Swaps in a minibinder against a GUN4-like domain-containing protein

The target was a GUN4-like domain-containing protein from Bacteroidales.

Target sequence: MESITNNEFLNSVLESDAWKEISDNESLSMDILDKYADKLDWDEISENRNIIWTLEGINKFAYRLNWSNFSQGCPDHIINEVTLQKFANRWDWKAISNRDCFYNNWALLEKFADKADWSEVITNWNIEKPLEFFARFQQYIPMAKLQDSRLWDSMAEARAKRIMQEAIGIC

Starting binder: SLLEELLEAFEEFLEDLEELIEKLKEAAKSGSSKDEIISLMKQIKNAFRMFGEDVKDVAENSDEDDDAEAKQEFYELLLNM

The predicted pose of the binder on its target:
Amino acid sequence: MESITNNEFLNSVLESDAWKEISDNESLSMDILDKYADKLDWDEISENRNIIWTLEGINKFAYRLNWSNFSQGCPDHIINEVTLQKFANRWDWKAISNRDCFYNNWALLEKFADKADWSEVITNWNIEKPLEFFARFQQYIPMAKLQDSRLWDSMAEARAKRIMQEAIGIC
Amino acid sequence: SLLEELLEAFEEFLEDLEELIEKLKEAAKSGSSKDEIISLMKQIKNAFRMFGEDVKDVAENSDEDDDAEAKQEFYELLLNM
Repeated sequence: MESITNNEFLNSVLESDAWKEISDNESLSMDILDKYADKLDWDEISENRNIIWTLEGINKFAYRLNWSNFSQGCPDHIINEVTLQKFANRWDWKAISNRDCFYNNWALLEKFADKADWSEVITNWNIEKPLEFFARFQQYIPMAKLQDSRLWDSMAEARAKRIMQEAIGIC
Repeated sequence: SLLEELLEAFEEFLEDLEELIEKLKEAAKSGSSKDEIISLMKQIKNAFRMFGEDVKDVAENSDEDDDAEAKQEFYELLLNM
């Protein structure tokens, strides 16, 4: 059994840590991603918001991407009709369903309603116009999850406020 | 049925709510204390919470896939109140 030098092991750990740090936050071009693909930490790359992705680049590196991390952490502009459709079988739809740029874009949400995780959608704290949201998407909303959702709380508060205002104002 | 259970919960909620609304109107008209009005407002909010719990209990004991039309009819009632 050959003795492993401590310097070779330590340098391997330090290099791995360096590539992880670079992958985490650096603004890396598609050419750099291609050149160093086997060294980069693709879990970190997938949530790095400083990378400017092209559609061609996403397609090229699709098998390397951690799609859960990418769905959670990619820049908002990457989440759109074209990319959602092209990579529909890759996106983590539970994660997408928690992205503000998805659930508050009602045309986009409606187009991908069959993919959306509606139990997750209704837990989001900043759903705009909760009564109008409910009216538009009611067919997708699971009744058993509604009471514990942020959507229900927002709907109930809006209605209680209106009722109390009307009761006092009528006096 | 699912719809019948939901309607029963909804009717009970509306009866409780209407009684609280009438008390609030009377308290506001008669110049009742701030504490009494606040208490009535809290009771109104609690009625919505209790109603939500009733709906959850009914829904957990049913199969939403088999009762989708009943769910949609109930949701239309919620929208129209």

All structures and binding outcomes described here were computed, and none was measured.

The first candidate made the swaps L6M, A59S, E60D and Q72M in the starting binder, the initial reference. L6 had rested on target M143 and A59 on M143 and A144, while E60 and Q72 only grazed the target. The result was a predicted loss. M6 still reached M143, but S59 made only glancing contact, and binder V55 left M143. A polar serine may suit this nonpolar patch poorly, though it was not tested alone.

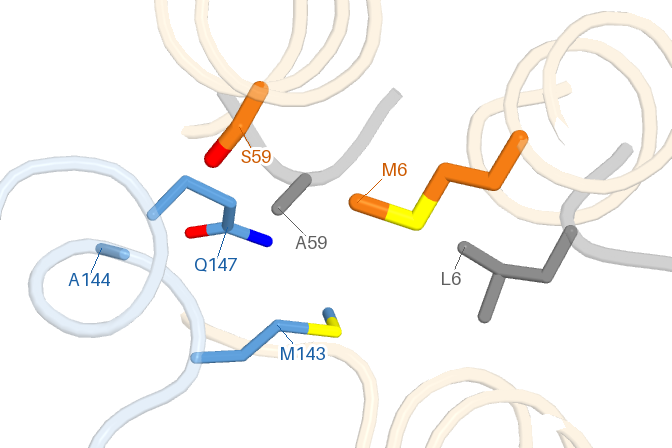
A59S and L6M near target M143, A144 and Q147, with old side chains gray, new ones orange and target residues blue. These views use one predicted model apiece and draw its polar contacts as dashes; a bond that most other predictions lack is treated as absent in the text.

Next came L6Y, F48M, K71V and Q72K. Binder L6 and K71 had flanked target M143, K71 also hydrogen-bonding to the I141 backbone, and Q72 had brushed Q138. F48 had covered target A156, R159, A160 and I163. The model found this candidate far less likely to bind. It could not place the binder reliably, leaving no new contacts to explain the loss.

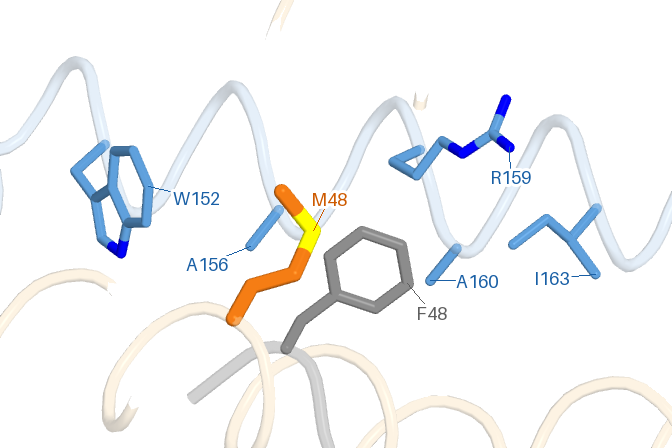
F48M beside target A156, R159, A160 and I163.

Another candidate combined L6V, Y75N, L78F and L79M. Binder L6 had touched target M143, L78 had met F134, and L79 had lain on F134 and A135. Y75 had stretched across F134, Q138, I141, M143 and L146, with hydrogen bonds to the target backbone. The set was predicted to be neutral. V6 and M79 kept the old contacts, while N75 retained only F134 and Q138, hydrogen-bonding to the latter. F78 reached W152 and M155, and binder L2 and F74 met M143, perhaps making up for the missing tyrosine.

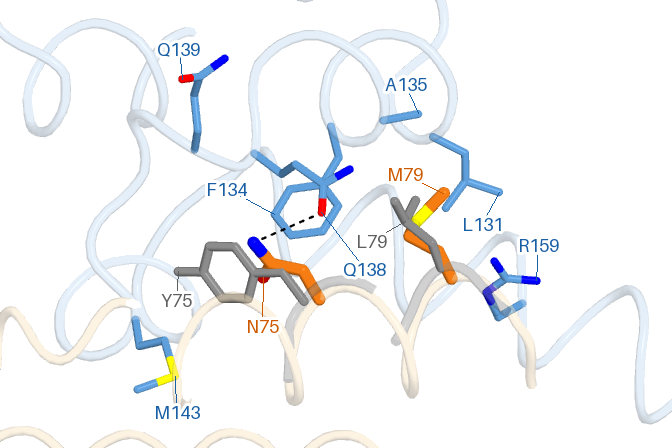
Y75N and L79M near target F134, A135, Q138 and M143.

M41Y changed a residue on the binder's second helix that had leaned on target M164. It brought a predicted gain and became the reference. Y41 kept M164, added A160 and formed a hydrogen bond with E157. Tyrosine probably suited the spot because its ring could cover the nonpolar face of the target helix while its hydroxyl reached a nearby carboxylate.

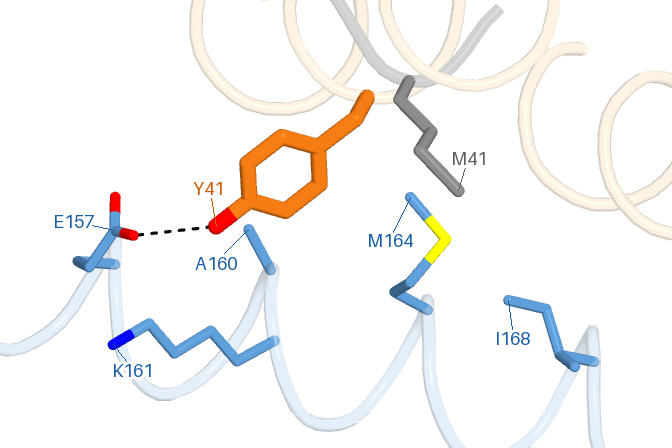
M41Y beside target E157, A160 and M164.

D67T altered a position on the binder's third helix with no lasting hold on the target. Predicted binding was essentially unchanged, and the swap was not kept. T67 also stayed clear of the interface, which probably explains why removing the charge mattered little.

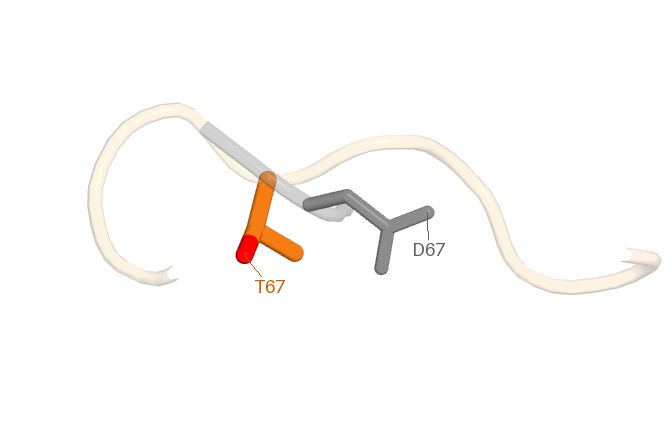
D67T, with no target residue near enough to draw.

In L78G, the outgoing leucine had sat against target F134, with its backbone hydrogen-bonded to R159. A large predicted loss followed. G78 preserved the backbone bond but had no side chain to offer F134. Other contacts shifted too, with binder L6 leaving M143, F51 leaving W152 and Y41 losing its bond to E157. Glycine probably left a hydrophobic gap, and its flexibility may have loosened the helix.

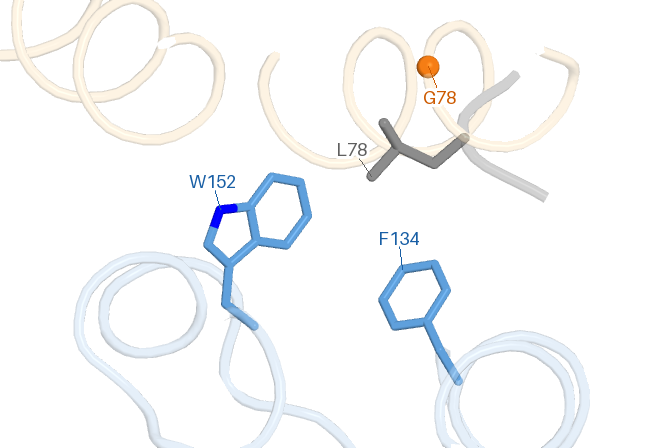
L78G between target F134 and W152.

Y41L, F48L, K56R and A59Q all fell on the binder's second helix. Y41 had engaged target E157, A160 and M164, and F48 had lain over A156, R159 and I163. K56 had formed a salt bridge with D148, and A59 had nestled against M143 and A144. Together they were predicted to be strongly deleterious. No trustworthy complex emerged, so lost aromatic surface and crowding at position 59 remained only possible causes.

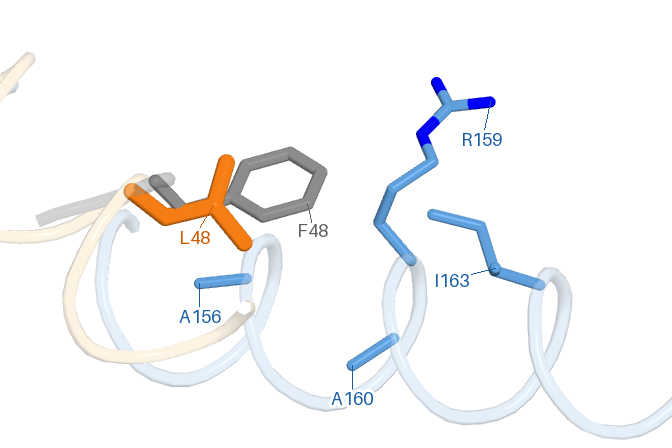
F48L near target A156, R159 and I163.

L78F was then tried alone, replacing the leucine next to target F134. By the model, the candidate was about as likely to bind as the reference, which stayed in place. F78 exchanged F134 for W152 and M155 and kept the backbone bond to R159. One hydrophobic contact surface apparently stood in for another, whereas glycine had supplied neither.

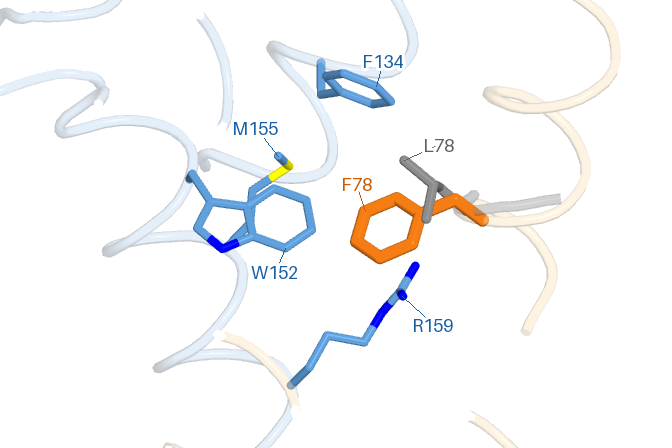
L78F among target F134, W152, M155 and R159.

Q72E replaced a binder glutamine that, in this reference, hydrogen-bonded to target Q138. The swap was predicted to be neutral and was set aside. E72 found no stable partner, suggesting that this peripheral bond contributed little.

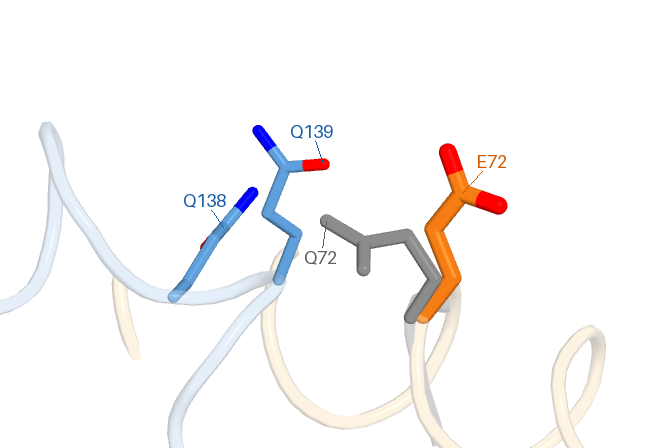
Q72E near target Q138 and Q139.

The following candidate carried I37F, I44M, K45L and L78F. Binder I37 had touched target M164, I44 had met A160 and I163, K45 had formed a salt bridge with E157, and L78 had adjoined F134. This was a predicted gain, and all four swaps passed into the new reference. F37 extended to I168, M44 added M164, L45 lay along A156 and E157, and F78 again met W152 and M155. Broader nonpolar coverage seemingly outweighed losing both the salt bridge and the Y41 hydrogen bond to E157. Since L78F had been neutral alone, the second-helix swaps were the likelier source, though none was isolated.

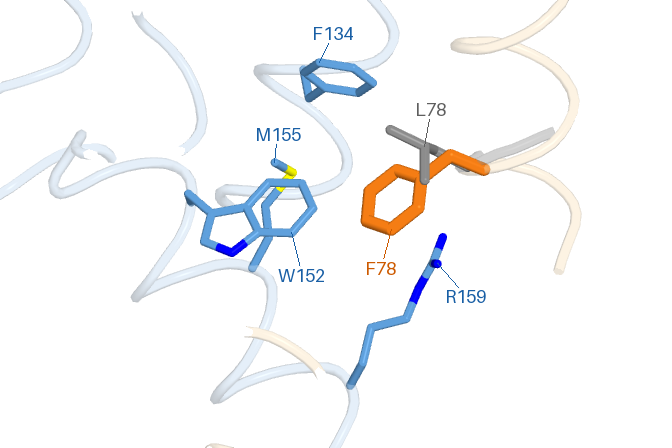
L78F with target F134, W152, M155 and R159.

M44F, F48L, K56Y and K71E were tested together. Binder M44 had spanned target A160, I163 and M164, and F48 had rested on A156 and R159. K56 had paired with D148, and K71 had bonded to the I141 backbone. The candidate was much less likely to bind, by the model, and its position on the target was uncertain. Removing both lysines may have hurt, as may reshaping the hydrophobic center, but these effects could not be separated.

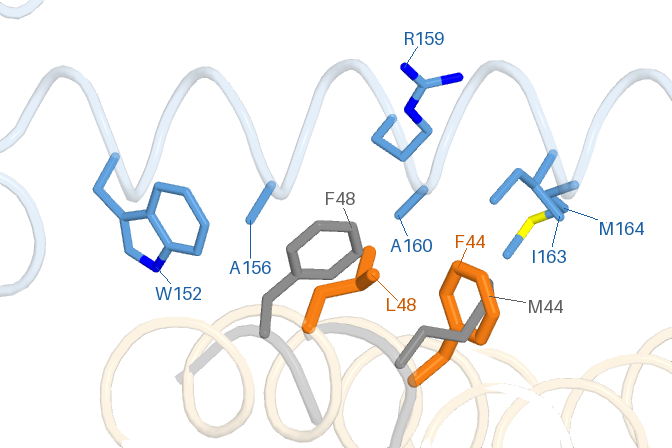
F48L and M44F along target A156, R159, A160, I163 and M164.

Another set comprised L24H, M44F, E64Q and F74V. Binder L24 had contacted target M164 and A167, M44 had covered A160, I163 and M164, and F74 had skimmed M143. E64, in a loop, had hydrogen-bonded to the backbone of M143 and A144. The predicted loss was large. H24 retained only M164, F44 only I163, and neither Q64 nor V74 held on to the target. A rigid ring may fit position 44 less well than methionine, and neutral glutamine should accept backbone hydrogen bonds more weakly than glutamate, but the cause could lie with any of the swaps.

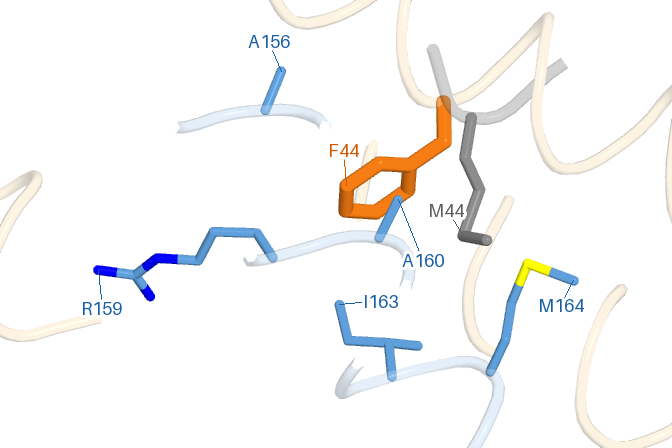
M44F facing target A160, I163 and M164.

M44Y, V55T, Y75T and F78E each put a more polar side chain at the interface. Binder M44 had sat on target A160, I163 and M164, and V55 on M143 and Q147. Y75 had reached from F134 to L146, and F78 had met W152 and M155. The combination was predicted to be highly deleterious. The model settled on no dependable arrangement, although burying a glutamate beside W152 and M155 would plausibly be costly.

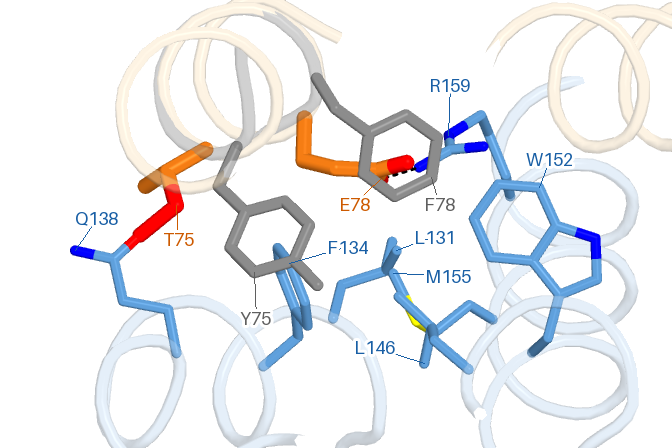
Y75T and F78E near target F134, L146, W152 and M155.

A further candidate made the swaps M44L, K56Y, Y75W and F78M. Binder M44 had touched target A160, I163 and M164, K56 had paired with D148, Y75 had bonded to the I141 and M143 backbone, and F78 had lain against W152 and M155. These gave a predicted loss. L44 kept methionine's partners, but Y56 gave up the salt bridge for contact with A144 and Q147, and M78 lost M155. W75 kept most of tyrosine's packing without its backbone bonds, and binder E64 let go of M143. The missing polar contacts were a likely contributor.

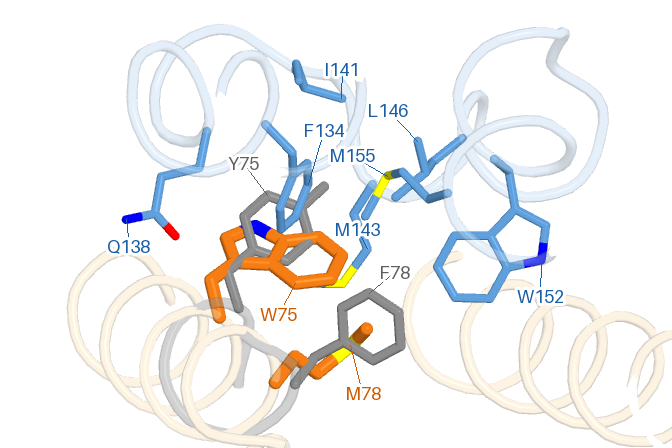
Y75W and F78M among target F134, I141, M143, W152 and M155.

S32A changed a binder loop residue that had no regular contact with the target. The model registered neither gain nor loss, and the reference stood. A32 also lay away from the interface, the probable reason for the indifference.

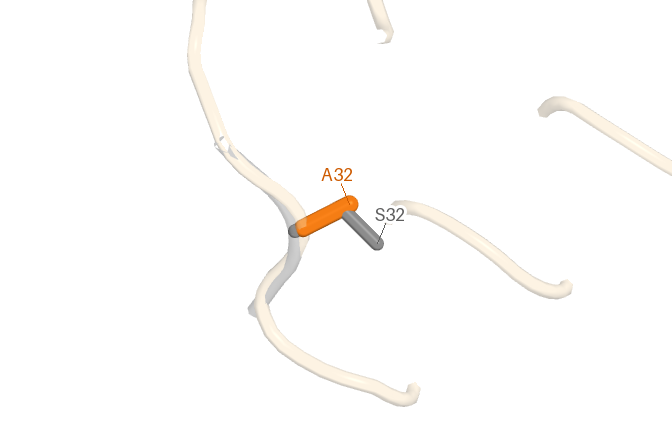
S32A, with no target residue close enough to show.

The best design overall carried I37F, M41Y, I44M, K45L and L78F. It was predicted to bind better than the starting binder, with a confidently modelled interface.

Final binder: SLLEELLEAFEEFLEDLEELIEKLKEAAKSGSSKDEFISLYKQMLNAFRMFGEDVKDVAENSDEDDDAEAKQEFYELFLNM

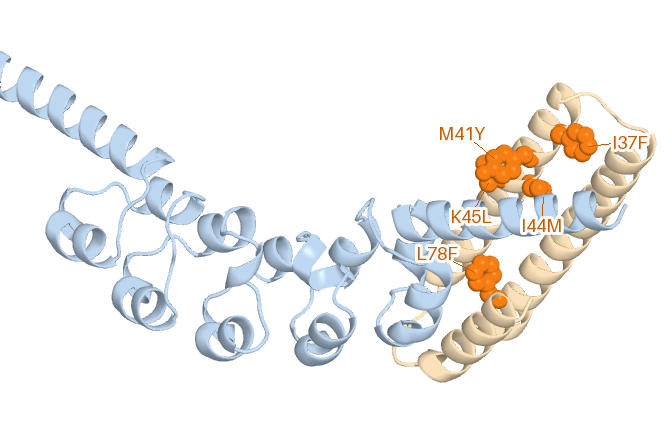
The final complex, with the target pale blue, the binder pale orange and side chains that differ from the start as orange spheres.

For this target, the predictions favor broad hydrophobic coverage of the helix running from W152 to I168. Binder F37, Y41, M44, L45 and F48 supplied much of it, supported by L17, I21, L24 and F51. Tyrosine at 41 was the only swap to give a predicted gain alone. Position 78 needed hydrophobic bulk, with leucine and phenylalanine serving about equally. Around target M143, the favored design kept nonpolar L6, V55 and A59, backbone hydrogen bonds from E64, K71 and Y75, and the nearby salt bridge from K56 to target D148. Y75, however, was replaceable in one combination.

The clearest thing to avoid is glycine at 78. The predictions also disfavored every candidate with an aromatic residue at 44 or a replacement for F48, K56, A59, E64 or K71, though those swaps always came with others. The swaps tried alone at 32, 67 and 72 offered no predicted benefit.